Side-chain substitutions in a nanobody directed at an ArsR family regulator

The site considered here poses a mixed chemical problem: its nonpolar surface is formed by short alanine and valine side chains, and both acidic and basic residues lie around it. A binder that covers this surface must also accommodate charges of either sign, which are costly to remove from water. The target is a DNA-binding transcriptional regulator of the ArsR family from Bradyrhizobium.

Target sequence: MVDTDIFKALADPTRRKVFEKLAGGSLNASALRDGLEISQPAMSQHLAVLRAAGLVREQRQGRFVNYEVDPDGIASIGTWLARYRAYWPKRIEALSDLLKDMDQ

Starting nanobody (VHH) sequence: QVQLQESGGGLVQAGGSLRLSCTTSGFISEIYFVSWFRQAPGEEREFVGRIRLSDDNTRYADSVKGRFTISRDNAKNTFYLQMNSLKTEDTAVYYCAALNSRTYEYYWGQGTQVTVSS

Structure prediction before any mutation:
């Protein structure tokens, strides 16, 4: 069962965009704001929500902070989606099966 | 709106312990999480941990897991951050924050300074 925390956190379009940017790799808060027309305080709020929900985690490098997707949050989403594989487009289902075979 | 007041900060030697308190007032029934964040000078605000009010489920940042514990009192209007095995890198201003369940926005306290000396 996907935690309500995750759905509430991702209900906001900006938080979904932030999460999607981080899926491409670790970024600091300034890089995350690039292309998003939001203030630094607004980004800080979005990151706080995503952190508390377990979707994003910090990696501290001295005084600098990078953000990345939290594997536990991704695993929860993946598990929930997997319960409904019968409704997946065939192209997505085939890709998912290929990736599982590669993990062996 | 929810109002939050932190207390219990201070100076402590590395390896020591400290307990922070967060007293909440206002619309406590609208709080989804009570969270602790911290901020060292010149750094971004860092997530420490949170307690979900519906079931007291807790979650912690990797940097503090096993050392810090969040709890609440029986009246459910005071929350604690128990900090054990403190390190100099734990030095920061610690903020208590409440995530409103209706607006899904954080409301912040003013912070309390924790200084860990070697």
């Amino acid at each position: 069962m996907v935690d309500t925390d995750i759905f509430k956190a991702l209900a906001d379009p900006t938080r979904r965009k932030v999460f999607e940017k981080l899926a491409g790799g670790s970024l600091n808060a300034s890089a995350l704001r690039d292309g998003l027309e939001i203030s630094q305080p607004a980004m800080s709020q979005h990151l706080a929500v995503l952190r508390a929900a377990g979707l994003v985690r910090e990696q501290r490098q001295g005084r600098f902070v990078n953000y990345e997707v939290d594997p536990d949050g991704i695993a929860s989403i993946g598990t929930w989606l997997a319960r409904y594989r019968a409704y997946w487009p065939k192209r997505i289902e085939a890709l998912s099966d290929l990736l599982k075979d590669m993990d062996q | 709106q929810v109002q939050l007041q932190e207390s219990g900060g201070g100076l402590v030697q590395a390896g020591g312990s400290l307990r922070l308190s967060c007293t909440t007032s206002g619309f406590i029934s609208e709080i989804y999480f009570v969270s602790w964040f911290r901020q060292a000078p010149g750094e971004e605000r860092e997530f420490v941990g949170r307690i979900r009010l519906s079931d007291d489920n807790t979650r912690y940042a990797d940097s503090v897991k096993g050392r810090f514990t969040i709890s609440r009192d029986n009246a459910k209007n005071t929350f604690y951050l128990q900090m054990n095995s403190l390190k100099t890198e734990d030095t920061a201003v610690y903020y208590c924050a409440a995530l409103n369940s209706r607006t899904y926005e954080y409301y912040w306290g003013q912070g309390t300074q924790v200084t860990v000396s070697s």

All structures and binding outcomes described here come from computation, and none has been measured. Numbering is sequential along each chain and follows no antibody scheme. Target residues are always identified as such, and all others belong to the binder. Each variant is made from, and compared with, the best design so far.

1. F33V changes a CDR1 phenylalanine that rests against target D5 and A52. The substitution is computed to be strongly unfavorable, and the starting design is retained. The model finds no reliable bound arrangement, so no new contacts can be assigned. Valine is nonpolar but short and branched, and it probably cannot cover the surface that the ring reaches.

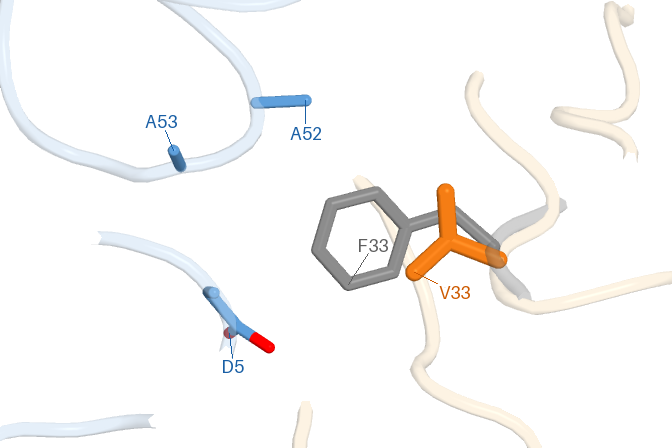
F33V is overlaid on the earlier design's pose, with the old side chain in gray, the new one in orange and target D5, A52 and A53 in blue. Throughout, dashed lines are the polar contacts of just the one model drawn; some don't hold up in repeat predictions, and the text doesn't count them.

2. R50A replaces a CDR2 arginine that forms a salt bridge with target D5 and lies against target A52, hydrogen bonding to its backbone. By the model, this variant is much less likely to bind, and R50 stays. The complex is no longer predicted with confidence, plausibly because a methyl group supplies neither the charge nor the reach to link these two parts of the target.

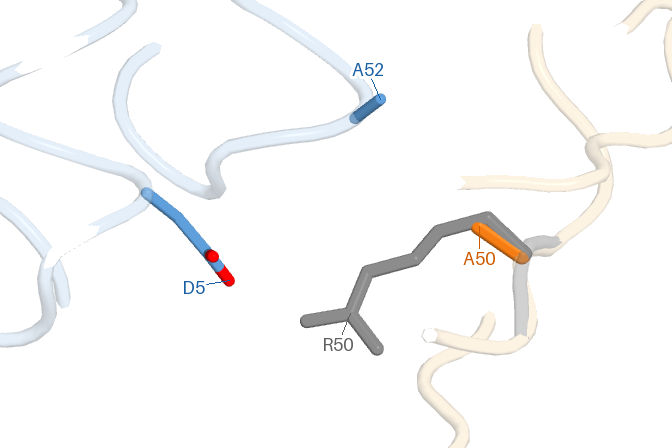
R50A is overlaid on the earlier design's pose beside target D5 and A52.

3. Y106S alters a CDR3 tyrosine that covers target A48 and V49 while its backbone hydrogen bonds to target Q45. The predicted effect is large and negative, so tyrosine is kept. No dependable binding mode emerges. Serine could in principle make the same backbone bond, which points to lost ring packing as the likely cause.

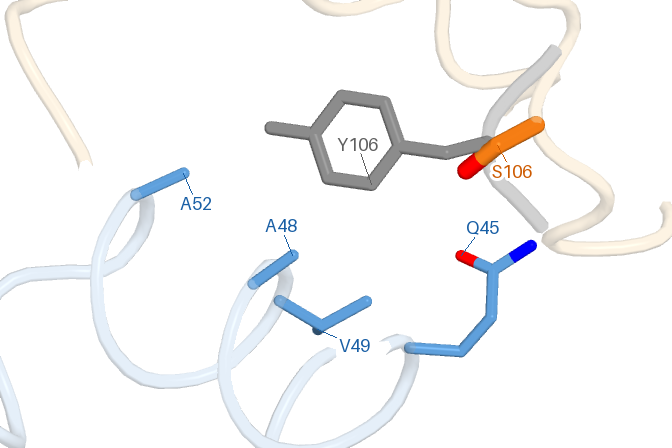
Y106S is overlaid on the earlier design's pose beside target Q45, A48, V49 and A52.

4. E105V changes a CDR3 glutamate that has no consistent contact with the target. The substitution is computed to be favorable and is carried forward. V105 only grazes target Q45, while the backbone of framework E44 gains a hydrogen bond to target R60. The local contacts do not explain the gain, although valine's preference for an extended backbone may help position neighboring Y106.

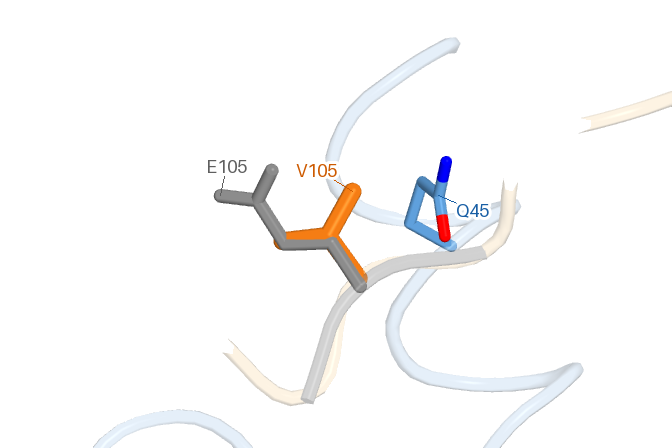
E105V is shown with target Q45.

5. Y106F removes the hydroxyl from the ring that lies over target A48 and V49. The predicted effect is negative, and Y106 remains. Phenylalanine keeps that packing and the backbone bond to target Q45, and it also reaches target A52. Elsewhere, S101 and Y104 gain hydrogen bonds to target K8 and D5, respectively, while E44 loses its bond to target R60. These mixed changes give no clear explanation, but they show that added contacts need not improve a design.

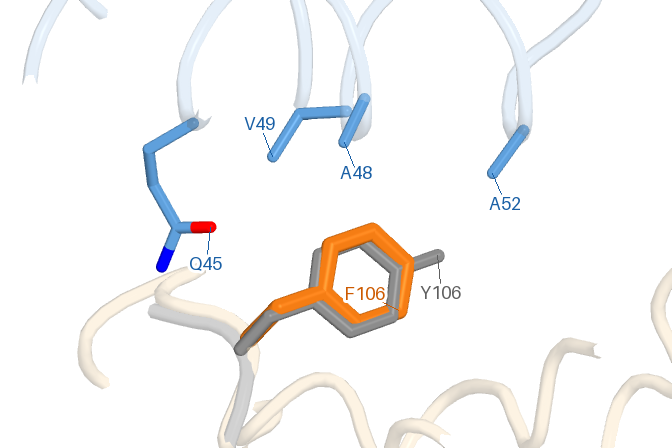
Y106F is shown with target Q45, A48, V49 and A52.

6. I28T puts a small polar residue at a CDR1 position with no persistent target contact. The predicted effect is neutral, and the substitution is not adopted. Threonine likewise makes no lasting contact, which probably accounts for the tolerance. The E44 bond to target R60 disappears here too, suggesting that this bond alone decides neither of the two preceding outcomes.

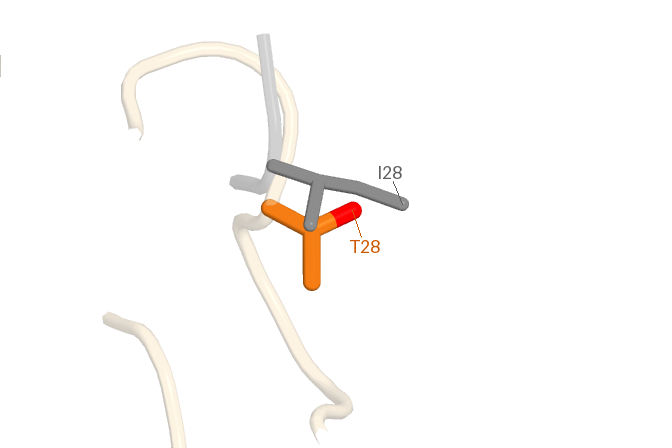
I28T is shown, with no target residue near enough to be drawn.

7. N100D introduces a negative charge in place of a CDR3 asparagine that does not steadily engage the target. By the model, the variant is about as likely to bind as the best design so far, which keeps N100. Aspartate also finds no partner, so a similarly sized side chain seems to matter little here.

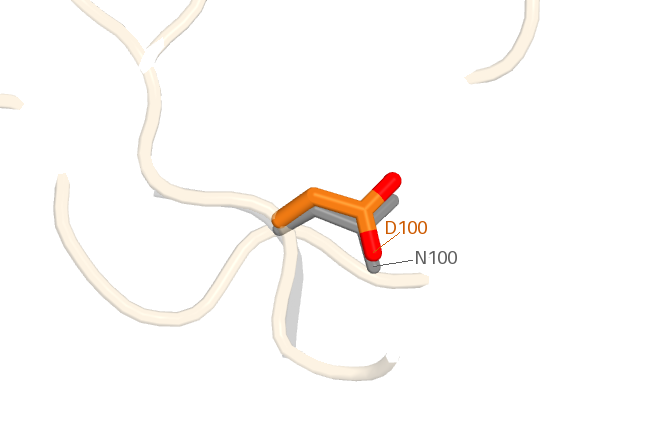
N100D is shown, with no target residue within drawing range.

8. S101D places a negative charge one position further along CDR3, where serine only brushes target K8. This variant is more likely to bind, by the model, and S101D joins E105V in the best design so far. D101 forms a salt bridge with target K8, and framework E46 no longer sits against the like-charged target E58. Better charge complementarity is the probable reason.

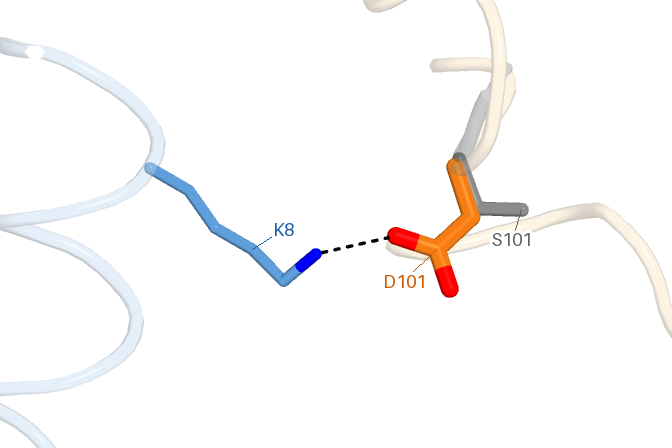
S101D is shown with target K8.

9. L99Y enlarges a CDR3 leucine that makes only glancing contact with target V49. The substitution is computed to be highly unfavorable, and leucine is retained. The model cannot place the variant reliably. Light contact does not imply spare room, and the rigid tyrosine ring may crowd the interface or distort CDR3.

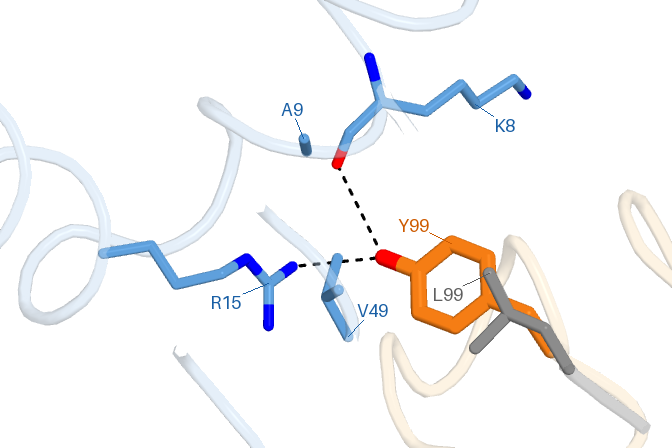
L99Y is shown with target K8, A9, R15 and V49.

10. D101E lengthens by one methylene the side chain that pairs with target K8. Predicted binding is essentially unchanged, and D101 stays. Glutamate makes only marginal contact with the lysine, while E46 again touches target E58. Because the salt bridge is lost without evident cost, a negative charge near target K8 may matter more than an exact pairing geometry.

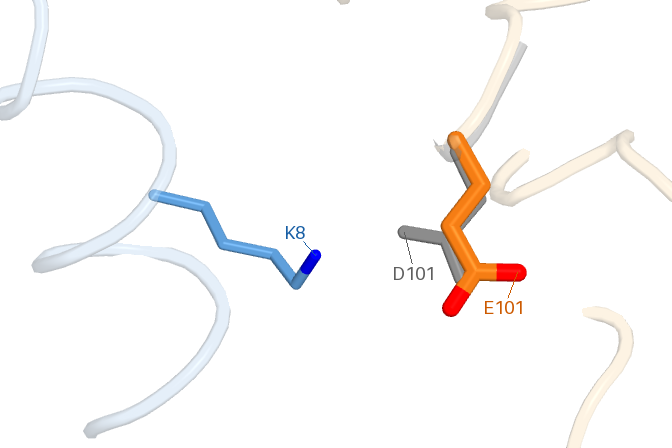
D101E is shown with target K8.

11. Y106G removes the entire side chain that covers target A48 and V49. The predicted effect is strongly negative, and the variant is set aside. As with serine, no well-defined complex results. Glycine presumably leaves the nonpolar patch uncovered and may also loosen the backbone that bonds to target Q45.

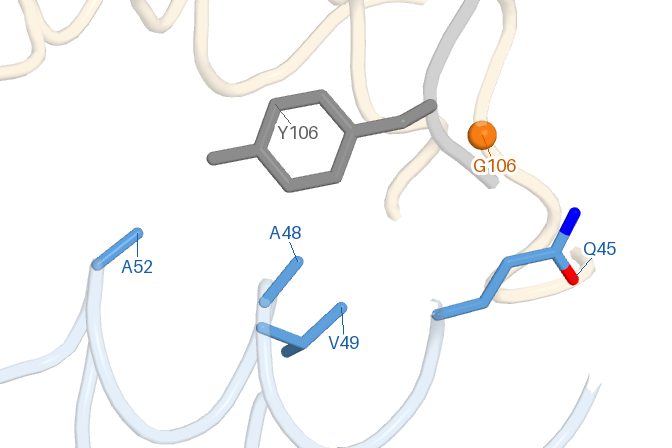
Y106G is shown with target Q45, A48, V49 and A52.

12. F33L exchanges the aromatic ring against target D5 and A52 for a sizable aliphatic side chain. The model rates this variant far less likely to bind, so F33 is kept. Its bound orientation is uncertain. Taken with the valine result, this suggests that hydrophobicity is insufficient and that the ring's length or flat shape matters.

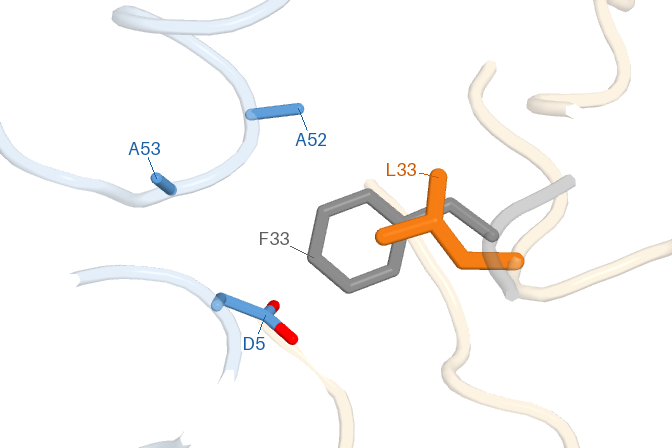
F33L is shown with target D5, A52 and A53.

13. F33R brings a positive charge to the position where phenylalanine contacts target D5 and A52. It is computed to be strongly unfavorable and is not carried forward. No trustworthy complex is obtained, despite the possibility of pairing with the aspartate. R50 and R52 already engage target D5, so another arginine may crowd like charges together while sacrificing nonpolar packing.

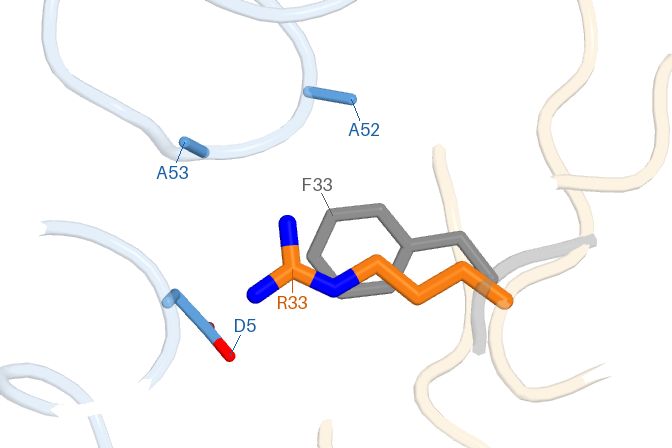
F33R is overlaid on the earlier design's pose beside target D5, A52 and A53.

14. S35R replaces a small CDR1 residue that lies just within reach of target A52. The predicted effect is large and negative, and serine remains. The model settles on no convincing binding mode. Position 35 lies between the contact residues F33 and F37, where a long, charged side chain probably lacks both room and a partner.

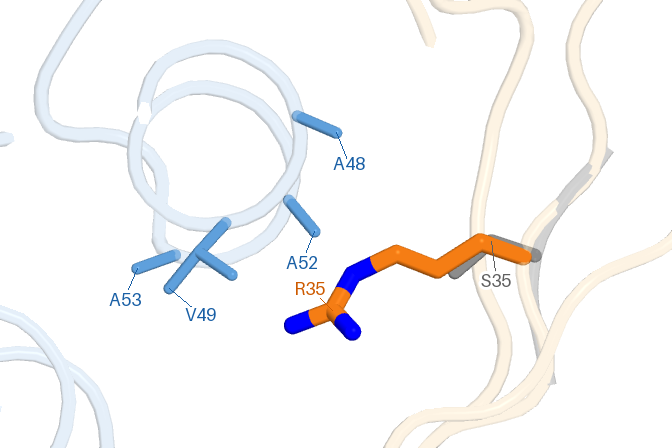
S35R is overlaid on the earlier design's pose beside target A48, V49, A52 and A53.

15. R52H changes a CDR2 arginine that leans on target D5 and forms a salt bridge with it. By the model, binding becomes much less likely, and R52 is retained. The variant has no reliably predicted interface. Histidine is shorter and mostly uncharged at neutral pH, so it probably cannot sustain the ion pair, and R50 alone appears not to compensate.

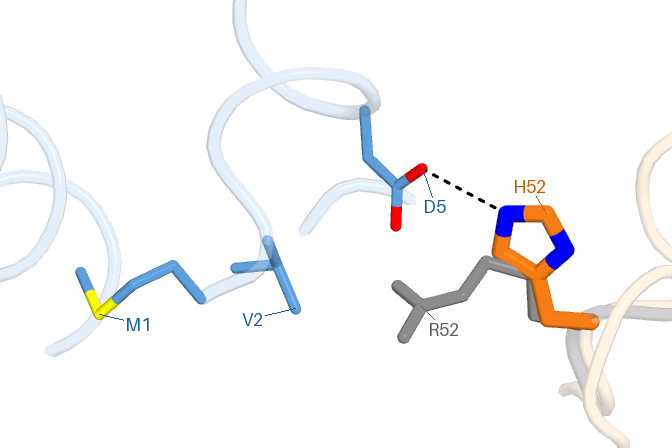
R52H is shown with target M1, V2 and D5.

16. Y104M substitutes a flexible, nonpolar chain for a CDR3 ring that contacts target K8 and V49. The predicted effect is positive, and Y104M is carried forward with E105V and S101D. Methionine packs against target K8 but gives up the contact with target V49, and the D101 backbone gains a hydrogen bond to the same lysine. The slimmer side chain may let the loop fit more closely around it.

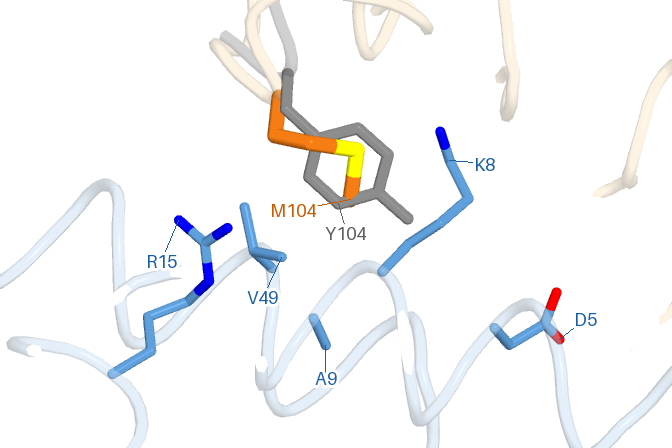
Y104M is shown with target D5, K8, A9, R15 and V49.

17. R59E reverses the charge of a CDR2 arginine that pairs with target D70, rests on target G54 and hydrogen bonds to the backbone of target R51. The substitution is computed to be very unfavorable, so R59 stays. Glutamate holds no steady target contact. The framework also shifts, as E44 trades target Y67 for target R63, F64 and V65, and R45 loses its bond to target R51. Loss of the arginine's contacts, together with repulsion from target D70, probably unseats this edge of the interface.

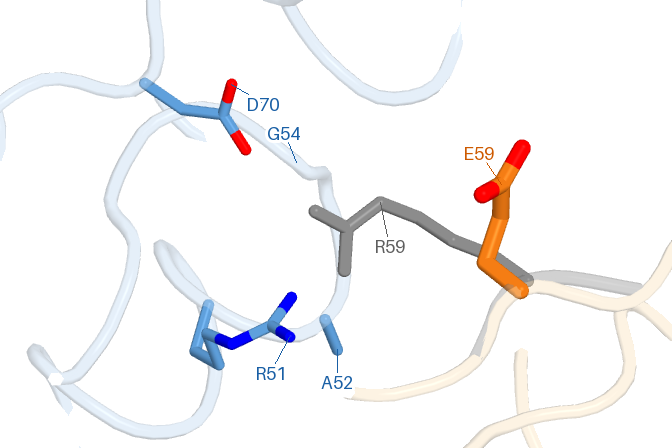
R59E is shown with target R51, A52, G54 and D70.

18. Y32R replaces a CDR1 tyrosine that packs against target D5 and K8 and hydrogen bonds to both the side chain and the backbone of that aspartate. The variant is less likely to bind, by the model, and Y32 is kept. Arginine forms a salt bridge with target D5 but lies against the positively charged target K8. That repulsion and the loss of the tyrosine's hydrogen bonds probably outweigh the new ion pair.

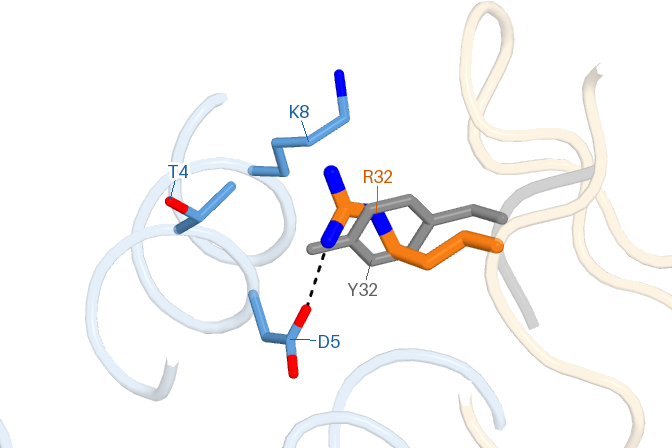
Y32R is shown with target T4, D5 and K8.

The best design overall is E105V+S101D+Y104M, with all three substitutions in CDR3. By the model, it is far more likely to bind than the starting design, and its interface is predicted with confidence.

Final nanobody sequence: QVQLQESGGGLVQAGGSLRLSCTTSGFISEIYFVSWFRQAPGEEREFVGRIRLSDDNTRYADSVKGRFTISRDNAKNTFYLQMNSLKTEDTAVYYCAALNDRTMVYYWGQGTQVTVSS

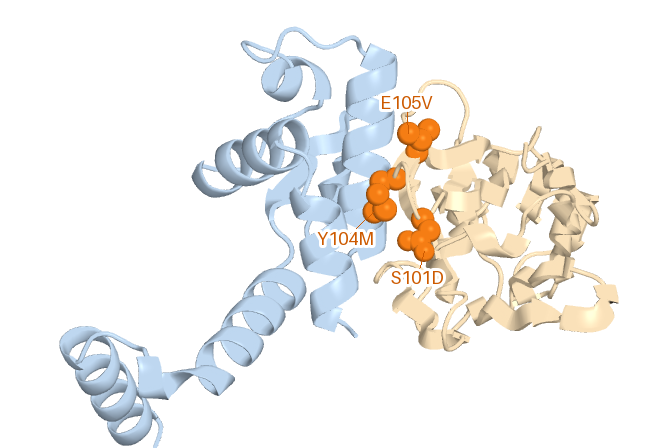
The whole final complex is shown with the target in pale blue, the binder in pale orange and the side chains of E105V+S101D+Y104M as orange spheres.

The predictions favor a binder that covers the target's small nonpolar residues with aromatic rings: F33 on target A52 and A53, and Y106 on target A48 and V49. Every replacement tried at these two positions is computed to be unfavorable, although phenylalanine at 106 costs less than serine or glycine. Framework F37 and F47 extend this cover, but their importance is untested.

Around that patch, the predictions favor charges matched to their immediate surroundings. Target D5 is best served by arginines at 50 and 52 with a neutral, hydrogen-bonding tyrosine at 32, and target D70 by arginine at 59. Target K8 suits either acidic residue at 101, with methionine preferred to tyrosine at 104. Valine is preferred to glutamate at 105, possibly for indirect reasons. Framework E43 and E46 pair with target R60, though neither is varied here.

The changes to avoid, by the model, are loss of the rings at 33 and 106, removal or reversal of the charges at 50, 52 and 59, and bulky replacements at the lightly contacting positions 35 and 99. Further arginines near target D5 are also disfavored, probably because an added charge must suit all of its neighbors as well as its nearest partner.